Side-chain swaps in a minibinder against a bacterial toxin

A binder at this site has to cover aromatic and aliphatic side chains that lie among lysines, arginines and other polar groups, all of which are costly to take out of water. The surface is mostly helical and belongs to a bacterial protein, the cytotoxic translational repressor of a toxin-antitoxin stability system.

The target sequence is: MNEIQWTPKARKSLAKINQLDVRTKVFNAVTELQHWPQCHLDIIRLQGRSDYRLRVGNYRVIFEIDTQGNPIIITINQVEKRDERTY

The starting minibinder, 93 residues long, is: SDPIDVELEALLAELNVVVAEANAAEEAGELTKATIKRLVSKLQKILKKLNVVKTKIEKRAAKSMDAMTKKLIGKKNVIHFLILVLIKELRAQ

Every structure and every effect on binding described here comes from computation rather than experiment.

Trial 1 makes K75->R/N77->A in helix 3 of the binder. The starting design has no reliable pose on the target, so neither old residue has known partners. The variant shows reduced predicted binding and is set aside. Its pose is uncertain too, and the two swaps cannot be judged separately.

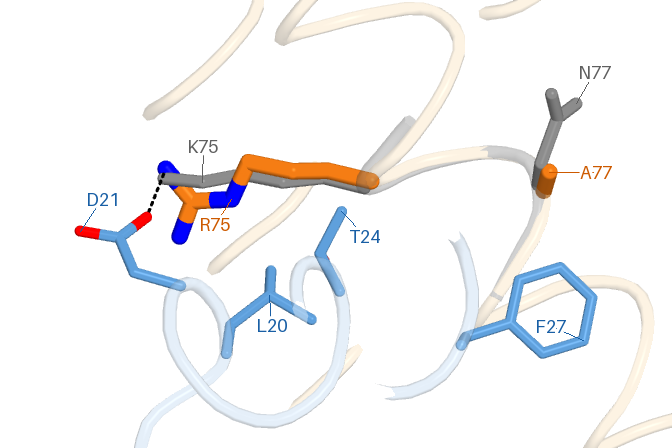
K75->R/N77->A with target L20, D21, T24 and F27, showing old side chains in gray, new ones in orange and target residues in blue. These views use one predicted model apiece and draw its polar contacts as dashes; some don't hold up in repeat predictions, and the text doesn't count them.

Trial 2 makes N77->F/F81->I in the same helix, again with no trustworthy starting contacts. With this pair, the binder is predicted to hold the target less tightly. The model still cannot place it, which leaves the loss unexplained.

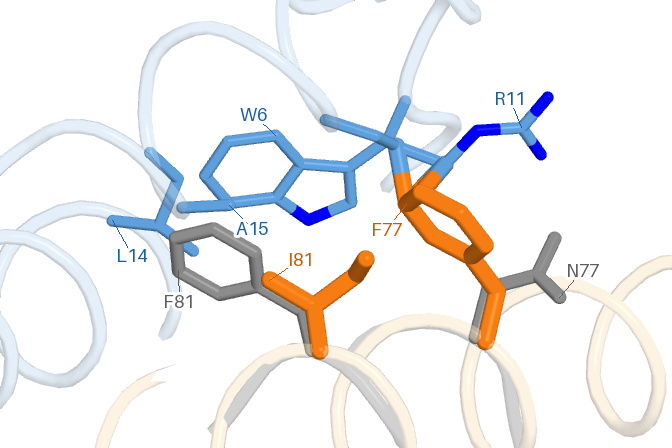
N77->F/F81->I, with the old binder laid onto the new pose, beside target W6, R11, L14 and A15.

Trial 3, F81->Y, adds a hydroxyl to the binder's ring. When it is introduced into the starting design, predicted binding declines. There is no dependable pose to show why.

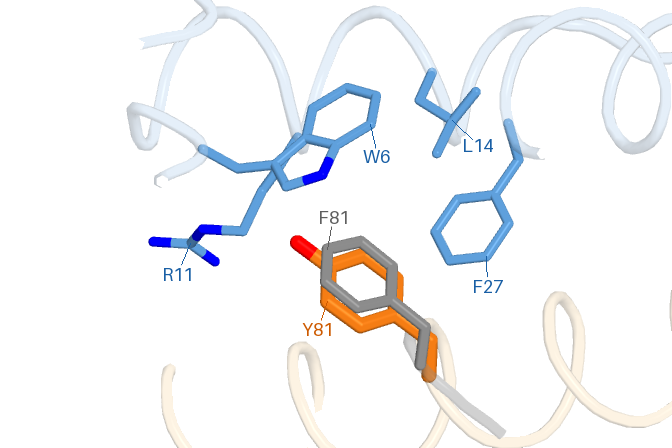
F81->Y with target W6, R11, L14 and F27.

Trial 4, K75->V, trades a long cation for a short, branched hydrocarbon. The variant shows reduced computed binding. Charge or reach may matter here, but the placement remains unresolved.

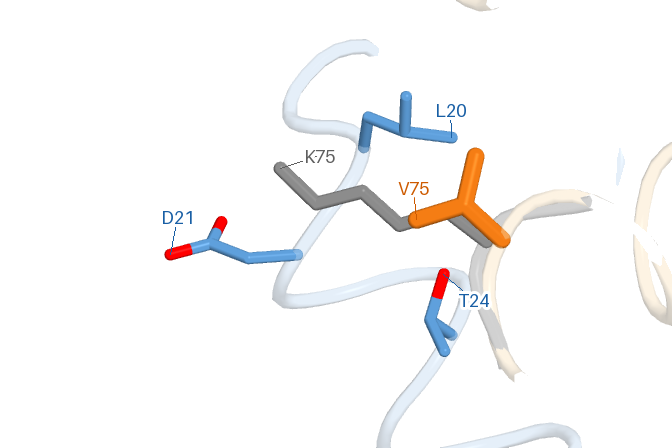
K75->V with target L20, D21 and T24.

Trial 5, V85->G, removes a side chain from helix 3. With it, the binder is predicted to bind far more tightly, and this becomes the best design so far. A defined pose emerges, with G85 just grazing target R11. Glycine usually costs helix stability, so I infer that the gain comes from room: valine probably keeps the helix from settling against the arginine.

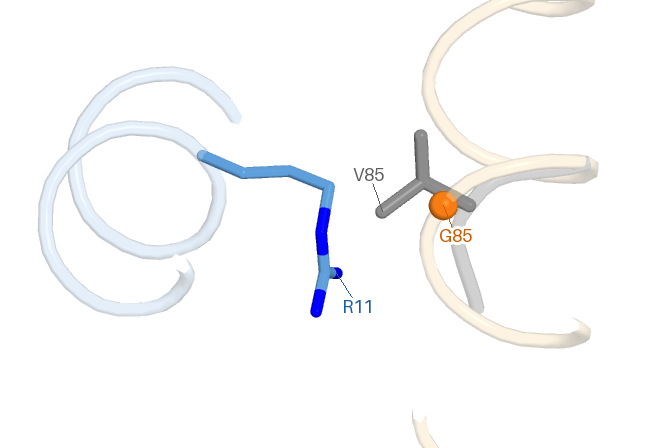
V85->G with target R11.

Trial 6 makes L86->R next door, where the leucine only brushes target R11. When it enters the G85 design, predicted binding holds about steady, and leucine stays. The arginine makes equally marginal contact, which may be why its charge costs little.

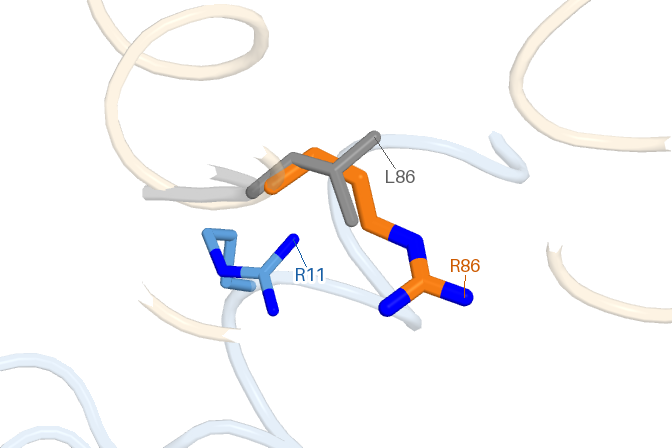
L86->R with target R11.

Trial 7 makes G74->Q/L86->W in helix 3, where the glycine skims target T24 and N28 and the leucine skims R11. The variant shows greatly reduced predicted binding. Q74 lies against target N28 and hydrogen-bonds to it, and W86 meets target K12, but binder K75 loses its packing against target D21. The added bulk at either position may shift the helix.

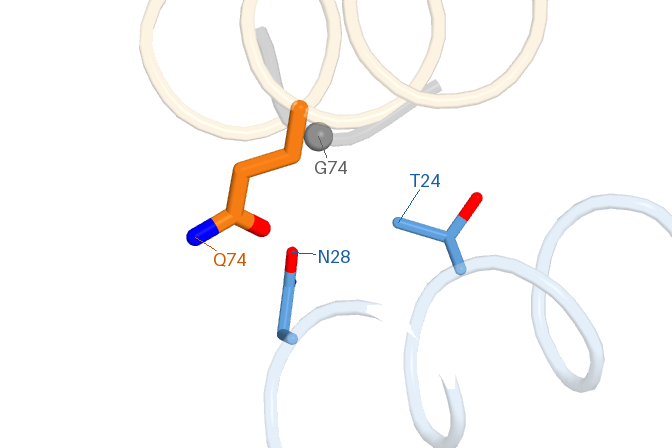
G74->Q with target T24 and N28.

Trial 8, F81->W, enlarges a ring that now nestles among target W6, R11, L14 and F27. With tryptophan, the binder is expected to bind far less tightly. It no longer has a reliable pose, suggesting that the indole does not fit this pocket.

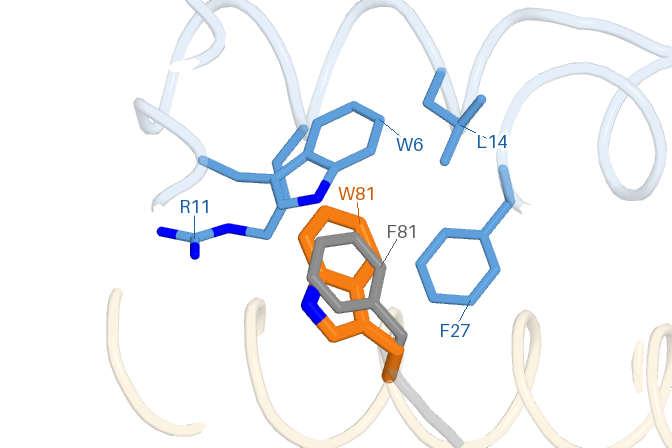
F81->W with target W6, R11, L14 and F27.

Trial 9 makes E9->Q/E89->D. In helix 1, E9 rests on target L20, while in helix 3, E89 forms salt bridges with target R11 and K12. When both swaps are introduced, predicted binding improves, and both are carried forward. Q9 only grazes L20, D89 keeps the bridge to R11 alone, and the backbone of binder G85 gains a hydrogen bond to that arginine. The shorter acid may draw R11 toward the helix, though neither swap is tested alone.

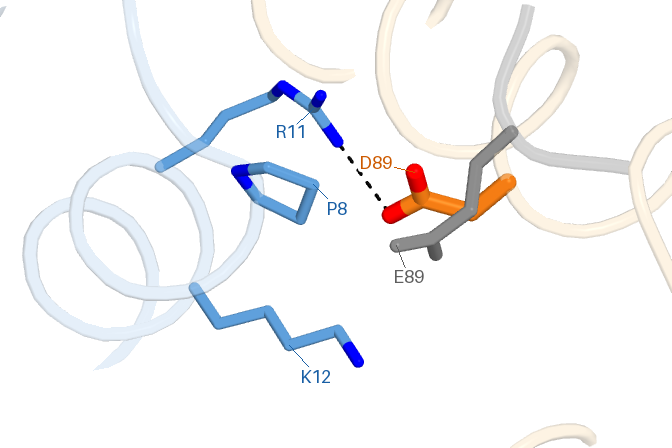
E89->D with target P8, R11 and K12.

Trial 10, K75->Q, replaces a lysine that lies across target L20 and T24 and forms a salt bridge with D21. The variant shows reduced modelled binding. Glutamine keeps the L20 contact and hydrogen-bonds to D21, but the T24 contact goes, as does the bond from binder G85 to target R11. Lysine probably supplies both reach and charge, consistent with the valine result. The earlier arginine has both too, but came with a second swap.

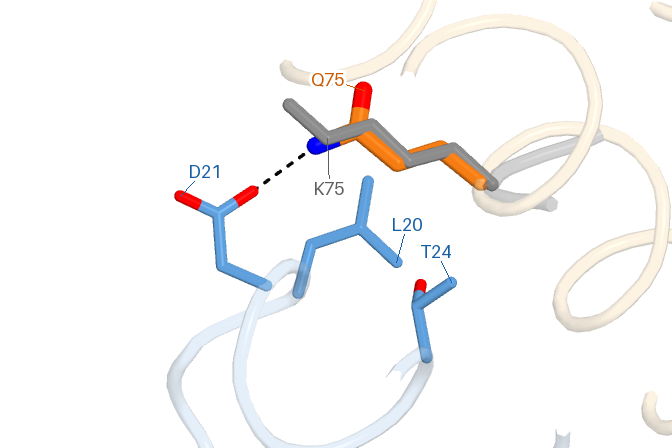
K75->Q with target L20, D21 and T24.

Trial 11, D89->W, replaces the acid paired with target R11. With this swap, the binder appears in the model to bind less tightly. Tryptophan leans on target P8 and K12, while R11 loses both the salt bridge and its bond to binder G85. The new packing apparently cannot repay those polar contacts.

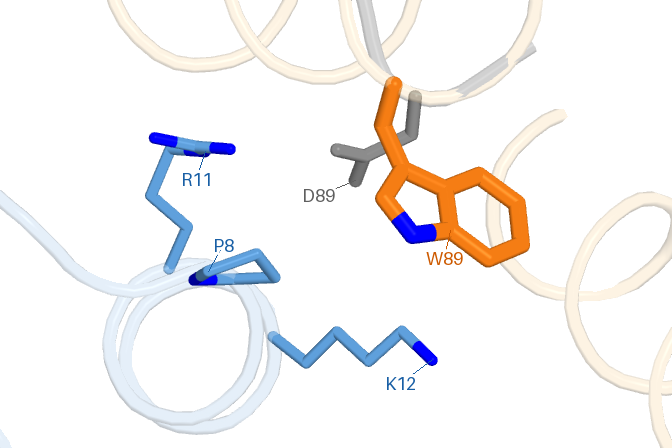
D89->W with target P8, R11 and K12.

Trial 12, F81->L, returns to the ring held by target W6, R11, L14 and F27. When leucine is introduced, predicted binding declines sharply. It keeps three partners but misses L14. Binder N77 gains contact with target F27 while binder I79 leaves target L20, hinting at a shifted helix. Taken with tyrosine and tryptophan, this suggests a pocket closely matched to phenylalanine.

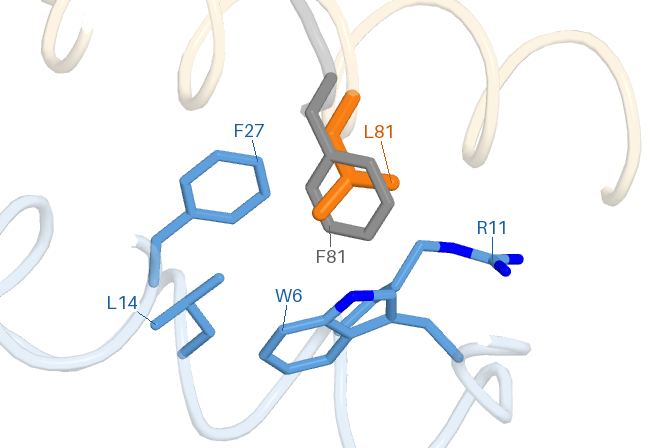
F81->L with target W6, R11, L14 and F27.

Trial 13, L12->N, changes a helix 1 leucine that sits against target L20. The variant shows improved predicted binding and becomes the best design so far. Asparagine keeps that contact and hydrogen-bonds to target R23 and the backbone of target N18. One turn along, binder N16 gains the same two bonds and also packs against N18. The small amide likely lets helix 1 satisfy polar groups that leucine cannot.

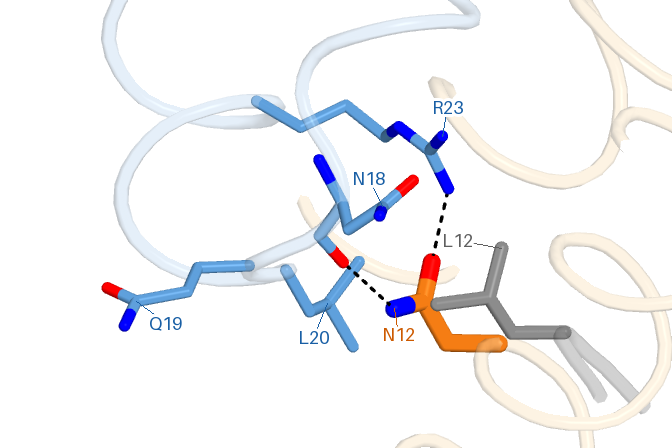
L12->N with target N18, Q19, L20 and R23.

Trial 14, E26->Y, lies further along helix 1, where the glutamate scarcely reaches target K12. With tyrosine, the binder is predicted to bind about as tightly, and the swap is not kept. The ring finds no lasting partner, so this position seems peripheral.

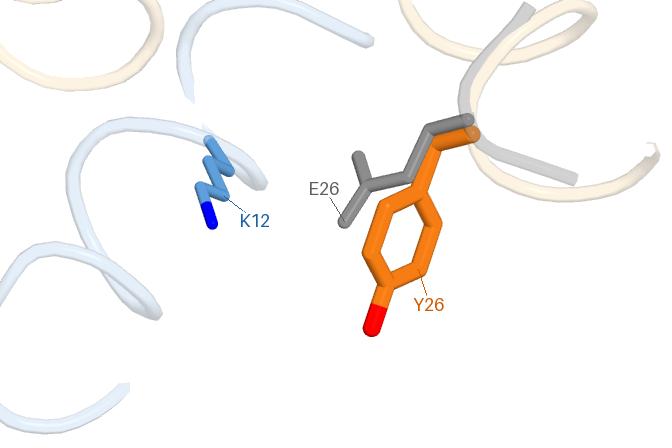
E26->Y with target K12.

Trial 15, N77->M, changes a helix 3 residue at the edge of target F27. When methionine is introduced, computed binding holds roughly steady, and asparagine stays. The longer chain still only brushes the ring, presumably burying little extra surface.

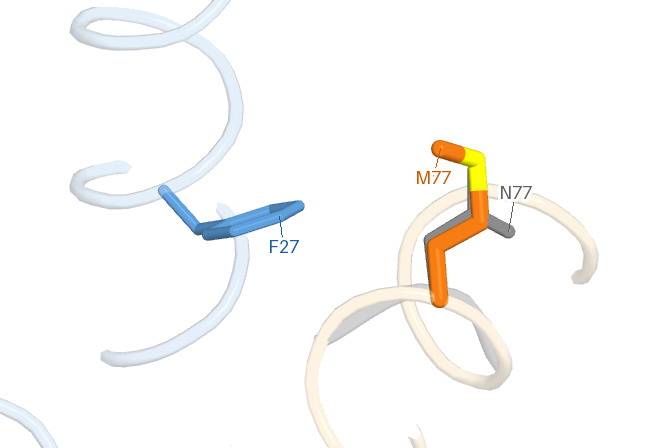
N77->M with target F27.

Trial 16, L82->R, replaces a helix 3 leucine tucked against target L14, A15 and R23. The variant shows reduced predicted binding. Arginine keeps the A15 contact but brings its positive charge close to R23, and binder N12 and N16 lose their hold on target N18. Repulsion probably disturbs the neighboring hydrogen bonds.

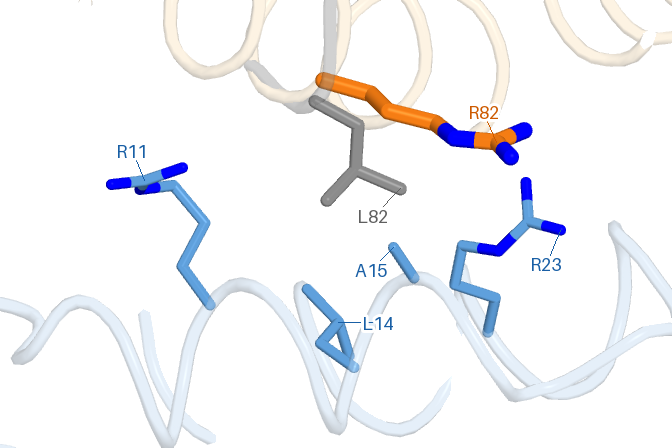
L82->R with target R11, L14, A15 and R23.

Trial 17, L15->H/L82->N, changes that same leucine along with one in helix 1 that grazes target R23. With both swaps, the binder is expected to bind about as tightly, and neither is kept. H15 lightly touches target A15 and R23, while N82 rests on A15 and hydrogen-bonds to R23. Binder D89 gains packing against target K12, but binder N16 loses its bond to R23 and binder V19 leaves A15. Gains and losses may cancel, which suggests that arginine's trouble at position 82 is charge or size more than polarity.

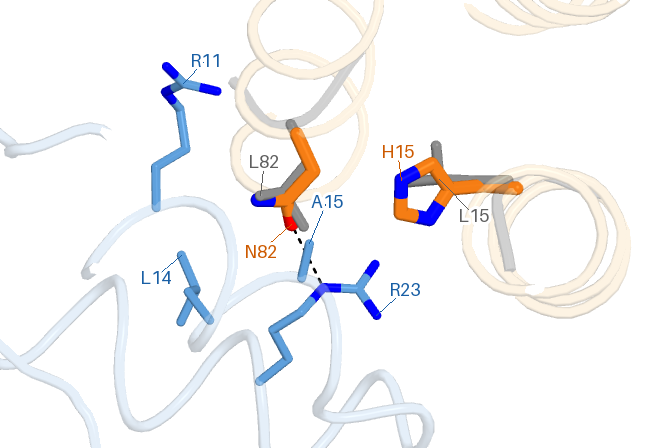
L15->H/L82->N with target R11, L14, A15 and R23.

Trial 18, L15->V, shortens the leucine at the fringe of target R23. When it is introduced, predicted binding is essentially unchanged, and leucine stays. Valine makes no persistent target contact, so the original touch probably contributes little.

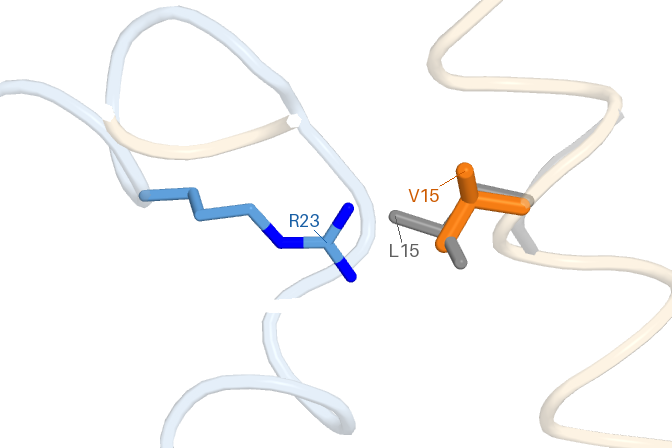
L15->V with target R23.

Trial 19 makes V19->D/V78->F. In helix 1, V19 covers target A15, and in helix 3, V78 fits against target R23, T24 and F27. The variant shows greatly reduced predicted binding, and the model can no longer place it reliably. A buried acid, an oversized ring or both could be responsible.

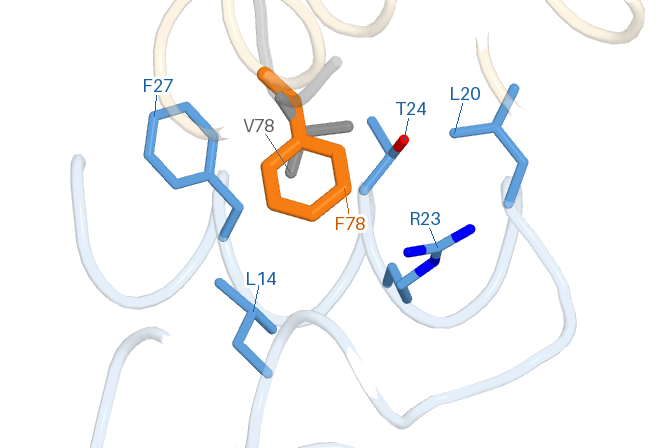
V78->F with target L14, L20, R23, T24 and F27.

The best design overall comes from trial 13 and carries E9->Q/L12->N/V85->G/E89->D. Its interface is confidently modelled, and it is predicted to bind far better than the start.

Its sequence is: SDPIDVELQALNAELNVVVAEANAAEEAGELTKATIKRLVSKLQKILKKLNVVKTKIEKRAAKSMDAMTKKLIGKKNVIHFLILGLIKDLRAQ

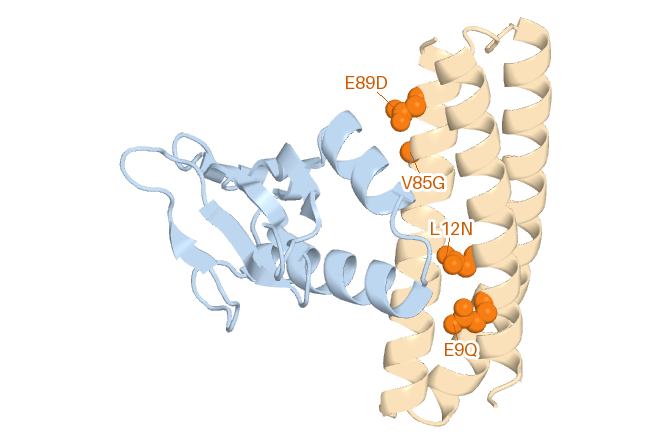
The final complex, with the target in pale blue, the binder in pale orange and the side chains that differ from the start as orange spheres.

The predictions favor a binder whose helix 3 lays closely fitted hydrophobic residues on the target. Binder F81 is central, meeting target W6, R11, L14 and F27, with binder V78, I79 and L82 extending the patch. Glycine at position 85 appears to give this helix room. Complementary charges flank the patch, with lysine at 75 facing target D21 and an acid at 89 facing target R11. On helix 1, the favored arrangement has asparagines at 12 and 16 bonding to target R23 and the N18 backbone, while binder Q9 and V19 rest on target L20 and A15 in the final model.

The predictions argue against replacing binder F81, removing the charge at 75 or 89, or putting arginine at 82. Added bulk at 74 and 86, and an acid at 19 with a ring at 78, also fare badly, though only as tested in pairs. Single swaps at the marginal positions 15, 26, 77 and 86 change little. In these models, the target rewards a close fit in the middle, with matched charges and hydrogen bonds around it.